Our target is a WYL domain-containing protein from Bacillota: MLRVSNQKDNNDDIKIKRLYADDVGICGKVIIIQNAMNKNVNVKIRYNSKQEILNKEIPPVKIVKFIDKNLFYLISIENGELAYYRINRIIDIKLTKTKSIVSDEDLKLLDIFDYGYHICNRH

We start from this 67-residue minibinder: MRKEIFKKIKPGEADKANLEILKKAIELGGDVTFRSVEKNGYPVAFEFTASLDEEGYEELLELIKRQ

Predicted starting complex, target first:
């Protein structure tokens, strides 16, 4: 059994602020991502993975939302494979002017999303 | 000459208006960064910066004034 040390926190206030911040942050990041996709340009992201902070420039190819949750993923294709970035874990995002280079063959990887398919294989 | 606009967005404070300013900055060709401000590992606000030429900067300022 895990022992919890005595901690003073205002969890309800923090939880409410987190929820609002996530909603606004999702919208602002989605605006940048959608513009990058429309212009076919890369984005630079600073991303909080489970293990480390990543700094990457990636081609955005799709945004996917879980229907029953407020979870948004940025889909990229890197080295011929789908890459998934949970948008609320993107710390910084910058619109670049660098053209995205993704082959037409690699774009077929996105067909998995055409069926109204939820992201059931994300772990 | 490039001019810079900075906006801080607190949740629940004119969210719609600030997001419209962000959209306009991108439309005007601005160099735009959107960033989370964290406290104790949690996002408590967001910020964006937009670097624009003089014409874009003036047009964005006009949008800000109308809000």
């Amino acid at each position: 059994m895990l022992r919890v040390s005595n901690q003073k926190d205002n969890n309800d206030d923090i939880k409410i602020k987190r929820l609002y911040a996530d909603d606004v942050g999702i919208c602002g990041k989605v605006i940048i991502i959608q513009n990058a996709m429309n212009k076919n340009v890369n984005v630079k992201i600073r991303y909080n993975s489970k293990q480390e902070i990543l700094n990457k420039e990636i081609p955005p190819v799709k945004i996917v939302k879980f229907i029953d949750k407020n979870l948004f993923y940025l889909i990229s294709i890197e080295n011929g494979e789908l890459a998934y970035y949970r948008i609320n874990r993107i710390i910084d995002i910058k619109l670049t002017k660098t053209k995205s280079i993704v082959s037409d063959e690699d774009l077929k990887l996105l067909d998995i999303f055409d069926y109204g398919y939820h992201i059931c294989n994300r772990h | 000459m490039r001019k810079e606009i900075f906006k801080k967005i607190k949740p629940g404070e004119a969210d719609k208006a600030n997001l419209e300013i962000l959209k306009k900055a991108i439309e005007l060709g601005g160099d735009v960064t959107f960033r989370s401000v964290e406290k104790n590992g949690y996002p408590v606000a967001f910020e964006f910066t937009a670097s624009l030429d003089e014409e874009g900067y003036e047009e964005l300022l006009e949008l800000i004034k109308r809000q």

The site has two parts, a helical stretch of the target from Val24 to Lys39 and a strand from Ile91 to Leu95. The binder lays its first helix against the former and pairs its second strand with the latter. Every structure and outcome here comes from computation, with no affinity measured. Each candidate carries substitutions in the binder and is compared with the template, our best design so far.

We look first at p.Ser36Trp, and the predicted call is much weaker binding. Ser36, on the second strand, makes a backbone hydrogen bond with the target's Ile91. With tryptophan, no reliable pose emerges. Perhaps the bulky ring has no room where the strands meet.

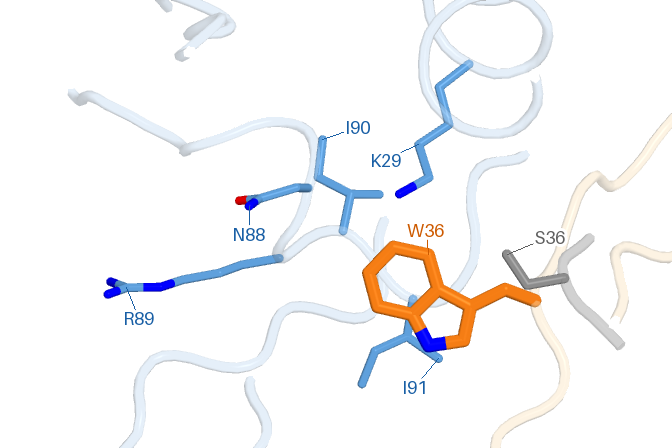
p.Ser36Trp near the target's Lys29 and Ile91, with the old side chain gray, the new one orange and target residues blue. These views use one predicted model apiece and draw its polar contacts as dashes; the description keeps to bonds found in a majority of the models.

Our comment on p.Ile26His is that it seems, in the model, to hurt binding badly. Ile26, in the first helix, rests against the target's Ile32 and Asn35. The histidine version cannot be placed with confidence, suggesting that a polar ring is a poor replacement for this hydrocarbon.

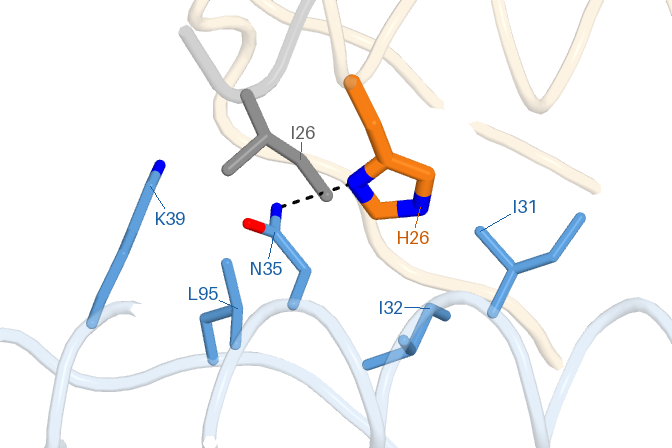
p.Ile26His with the target's Ile32, Asn35 and Leu95.

For p.Pro43Phe/p.Phe46Leu, the predicted binding outlook is strongly negative. Both positions lie on the third strand, where Pro43 touches the target's Ala21 and Phe46 covers Ala21, Val24 and Gly25. The pose becomes uncertain, and we cannot separate the effect of adding one ring from that of removing another.

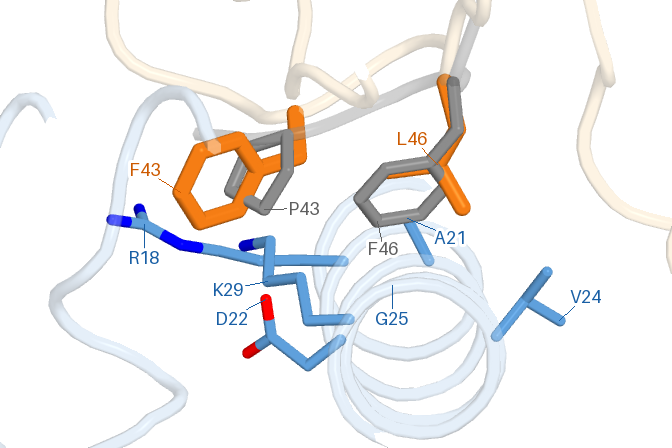
p.Pro43Phe/p.Phe46Leu with the target's Ala21, Val24 and Gly25.

For binding to the target, p.Arg35Glu is predicted to be harmful. Arg35, on the second strand, lies against the target's Asp92, though also near the target's positively charged Arg46. Glutamate still touches Asp92, so it trades one pairing of like charges for another, apparently a costlier one.

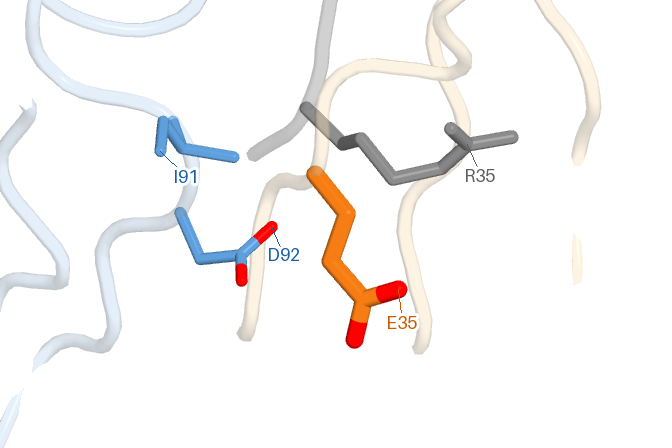
p.Arg35Glu beside the target's Ile91 and Asp92.

What p.Arg35Leu does, basically, is cut predicted binding sharply. No dependable pose remains, although leucine has no charge to repel. Repulsion therefore cannot be the whole story at this position, and arginine's long, positive side chain may itself suit the target's Asp92.

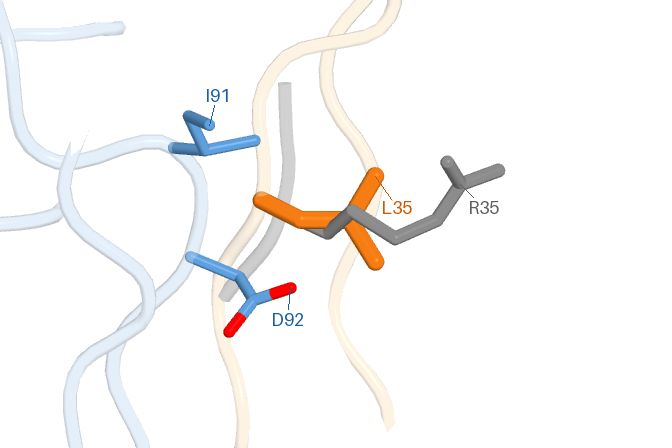
p.Arg35Leu beside the target's Ile91 and Asp92.

Against the target, p.Phe46Trp is computed to perform on par with the template. The larger ring still covers the target's Val24 and Gly25 but leaves Ala21. The extra bulk seems tolerated without adding anything, so the starting design remains our template.

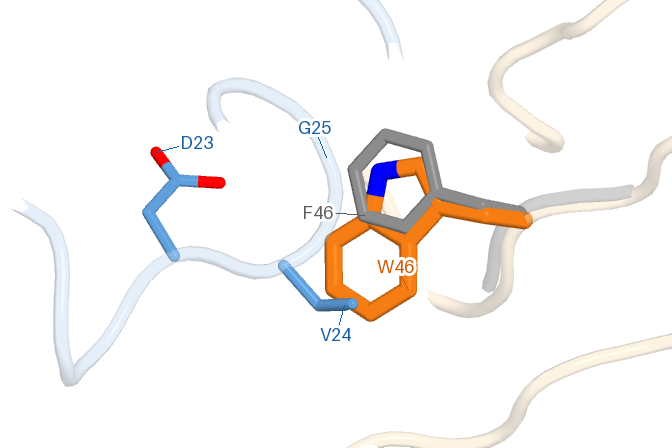
p.Phe46Trp near the target's Val24 and Gly25, with the old binder laid onto the new pose.

Next we look at p.Lys23Gln, where the predicted call is enhanced binding. Lys23, in the first helix, simply leans on the target's Ile31. Glutamine instead forms a hydrogen bond with the target's Asn35. Two amides make natural partners, which plausibly explains the gain. This becomes the template.

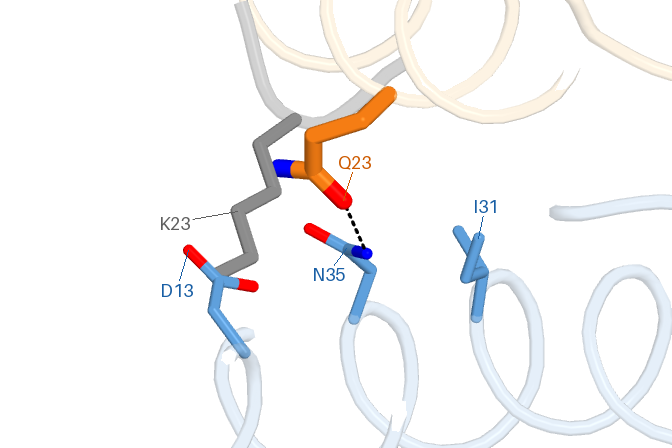
p.Lys23Gln with the target's Ile31 and Asn35.

The comment on p.Leu19Ile/p.Phe46Trp is that it seems to hurt modelled binding severely. Position 19, in the first helix, still meets the target's Val24, Cys27 and Ile31, and position 46 still covers Val24 and Gly25. Elsewhere, the binder's Ile9 gains the target's Val24, while its Ile26 loses Leu95. Tryptophan was neutral on the earlier template, so we might suspect isoleucine, which branches close to the helix backbone, but it is never tested alone.

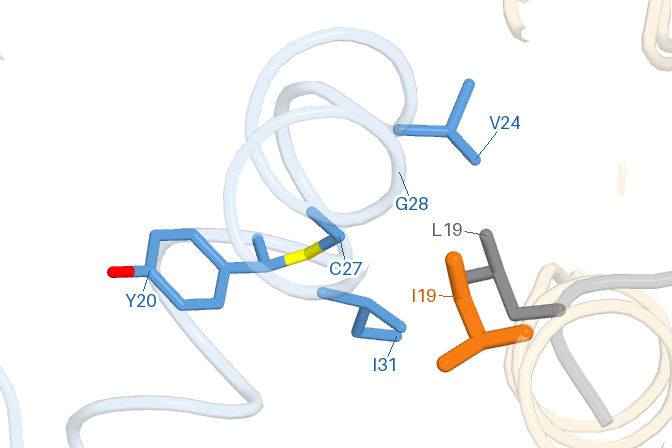
p.Leu19Ile with the target's Val24, Cys27 and Ile31.

With p.Lys16Met/p.Phe34Leu, the computed outlook is negative. Position 16, in the first helix, goes from no stable contact to grazing the target's Lys17. Phe34, on the second strand, spreads over the target's Gly25, Gly28, Lys29 and Ile32. Leucine keeps the backbone bond to Ile93 and now packs against it, but misses Gly25. The binder's Ser36 also trades a hydrogen bond with the target's Lys29 for closer ties to Ile91. Losing the flat ring may matter, though either substitution could be responsible.

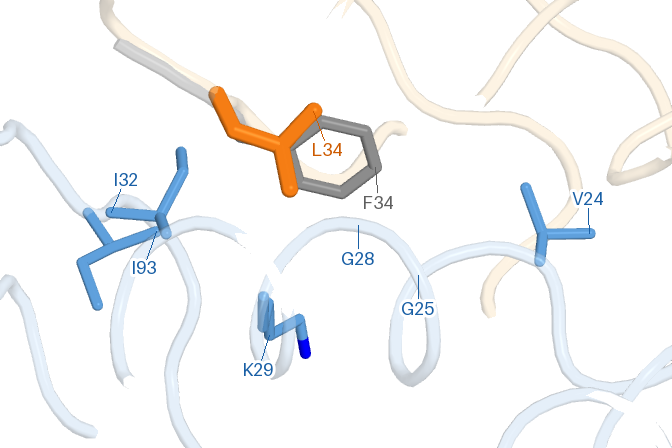
p.Phe34Leu with the target's Gly25, Gly28, Lys29, Ile32 and Ile93.

For predicted binding, p.Phe46Tyr/p.Leu63Phe is highly beneficial. Tyrosine covers the target's Val24 and Gly25 just as phenylalanine does, and position 63, in the second helix, has no lasting target contact before or after. The binder's Ile9 picks up Val24, but that also happens with p.Leu19Ile/p.Phe46Trp. The contacts do not explain so large a gain, and neither substitution can claim it alone. We carry both forward.

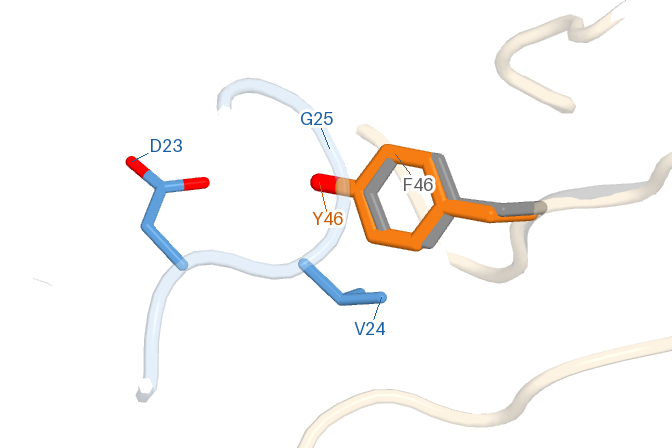
p.Phe46Tyr with the target's Asp23, Val24 and Gly25.

What p.Leu22Thr/p.Thr33Val does is greatly reduce expected binding. Leu22, in the first helix, sits on the target's Gly28 and Ile31, and Thr33, on the second strand, touches the target's Lys94. The candidate has no trustworthy pose. A short, polar threonine could leave the helical surface uncovered, but we cannot clear the valine of blame.

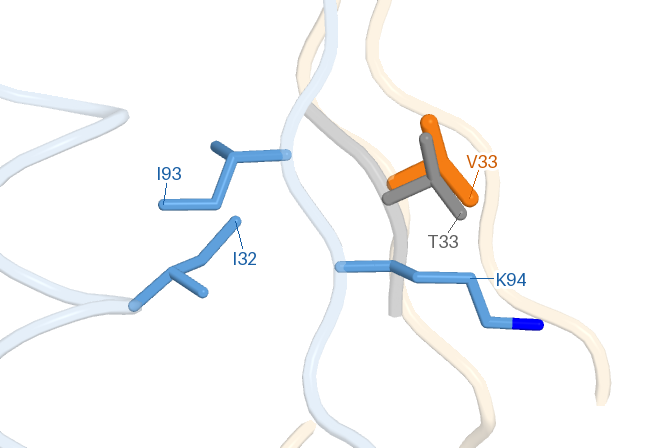
p.Thr33Val with the target's Ile32, Ile93 and Lys94.

Against the target, p.Glu13Lys is predicted to outperform the template. Glu13, in a loop, has no regular partner, whereas lysine brushes the target's Asp22 and Val24. The binder's neighboring Gly12 gains a backbone hydrogen bond with Val24, while its Asp31 loses a salt bridge to the target's Lys97. A positive charge may help the loop settle beside this acidic patch. This is our new template.

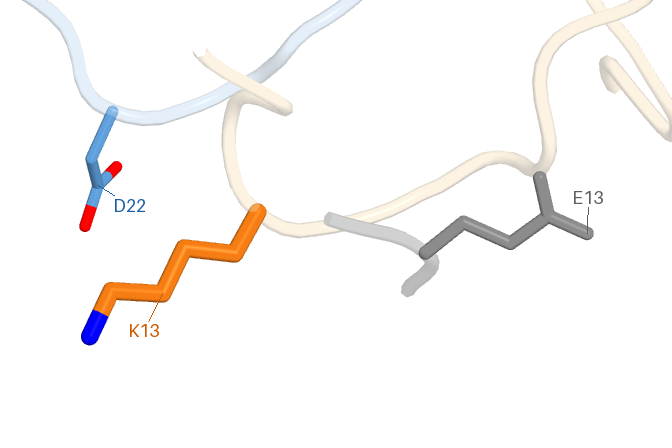
p.Glu13Lys near the target's Asp22, with the old binder laid onto the new pose.

Looking at p.Asp15Met/p.Gly29Glu, we get a prediction of reduced binding. Both positions are in loops. Methionine presses on the target's Val24, which aspartate only skims, and glutamate replaces glycine's backbone bond to the target's Lys97 with a salt bridge to Lys39. However, the binder's Gly12 loses its bond to Val24. The lost backbone bonds may outweigh the new contacts, and we keep neither substitution.

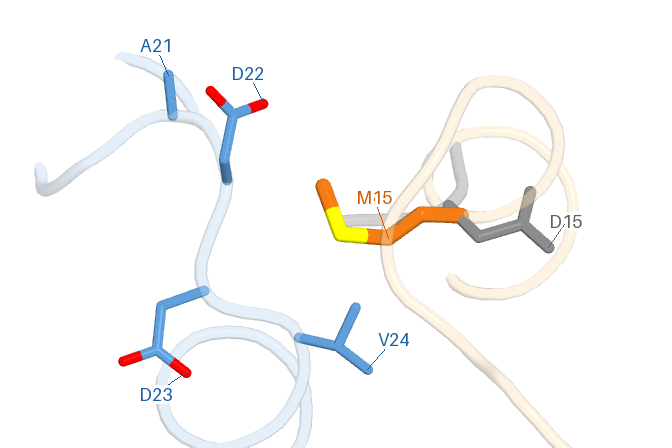
p.Asp15Met with the target's Ala21, Asp22, Asp23 and Val24.

Our comment on p.Gly12Glu is that it appears to hurt predicted binding. This loop position loses its backbone bond with the target's Val24 and finds no other steady partner. The salt bridge from the binder's Asp31 to the target's Lys97 returns, evidently without compensating. The loop may need glycine's flexibility, or may be repelled by the acidic patch.

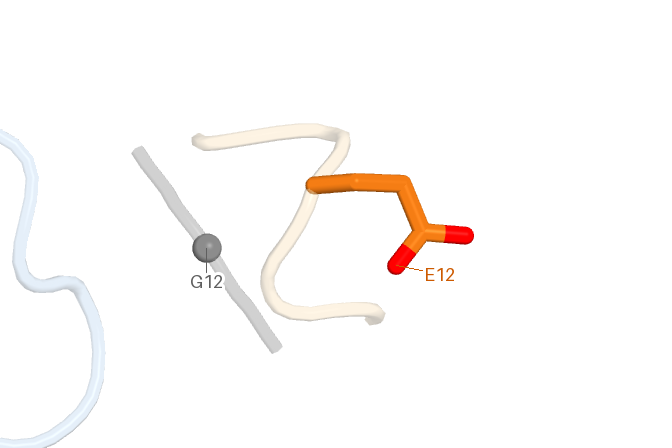
p.Gly12Glu, with no target residue close enough to be drawn.

The modelled outlook for p.Ala45Ser is neutral. Neither residue holds a contact with the target from this third-strand position, which probably explains the indifference. The binder's Leu19 gains a contact with the target's Tyr20, to no clear effect, and the template stays.

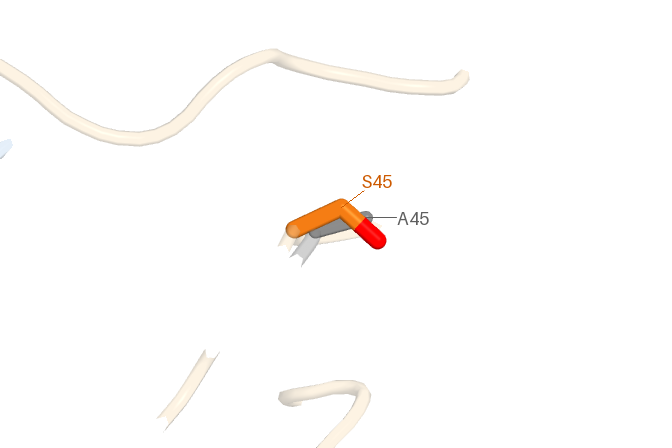
p.Ala45Ser, with no target residue near enough to be shown.

For binding, p.Phe34Pro is computed to be very harmful. Phe34 covers the target's Gly25, Gly28 and Lys29 and pairs with the backbone of Ile93. Proline yields no credible pose. It lacks both the aromatic ring and a backbone NH, so it likely disturbs packing and strand pairing together.

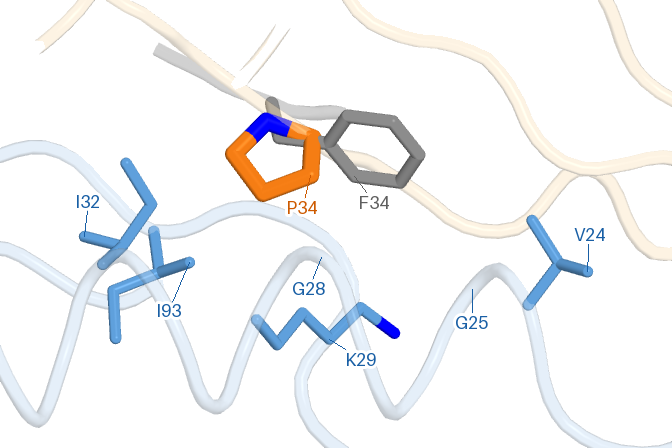
p.Phe34Pro with the target's Gly25, Gly28, Lys29 and Ile93.

What p.Phe34Asp does, again in prediction, is lower binding steeply. Aspartate keeps the backbone bond to the target's Ile93, touches Gly28 and even forms a salt bridge with Lys29. But it misses Gly25, and the binder's Gly12 lets go of Val24. Glycines leave a helix surface open for a flat ring, and a small charged group seems unable to fill that role.

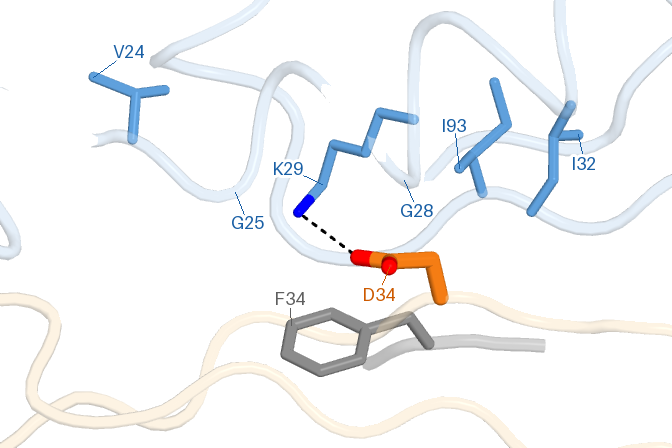
p.Phe34Asp with the target's Gly25, Gly28, Lys29 and Ile93.

Against the target, p.Ile9Pro is expected to perform far worse than the template. Ile9, on the first strand, rests on the target's Val24, whereas proline meets Tyr20 and the whole pose shifts. The binder's Asp15 now packs on Val24, its Tyr46 trades Gly25 for Tyr20, and its Gly12 loses the backbone bond. Ile9 may help hold the binder in place.

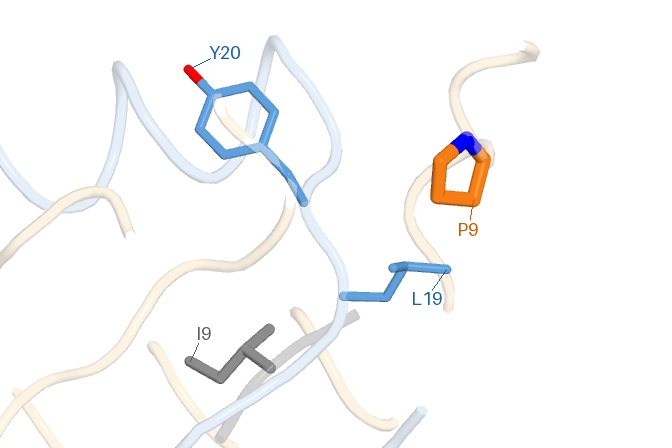
p.Ile9Pro near the target's Leu19 and Tyr20, with the old binder laid onto the new pose.

Our best design overall carries p.Glu13Lys/p.Lys23Gln/p.Phe46Tyr/p.Leu63Phe, with a confidently modelled interface and far better predicted binding than the start: MRKEIFKKIKPGKADKANLEILQKAIELGGDVTFRSVEKNGYPVAYEFTASLDEEGYEELLEFIKRQ

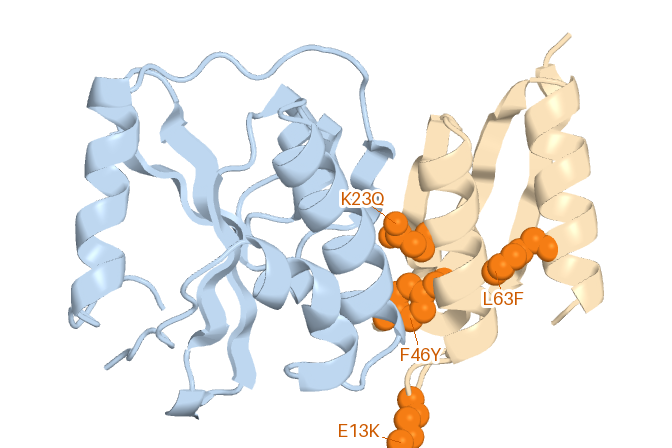
The final complex, with the target pale blue, the binder pale orange and side chains that differ from the start as orange spheres.

So what does this target want? The predictions favor nonpolar cover for its helix, supplied by the binder's Ile9, Leu19, Leu22 and Ile26, with aromatic rings over its glycines: Phe34, and Tyr46 as tested together with Phe63. They favor strand pairing from the binder's Val32, Phe34 and Ser36 to the target's Leu95, Ile93 and Ile91. Among polar contacts, they prefer the binder's Gln23 facing Asn35, its Arg35 beside Asp92, and its Lys13 near Asp22, with Gly12 free to bond to Val24.

In the binder, they argue against proline at 9 or 34, tryptophan at 36, histidine at 26, leucine at 35, and negative charge at 12, 13, 34 or 35. A new salt bridge, in these models, does not make up for lost packing or backbone bonds.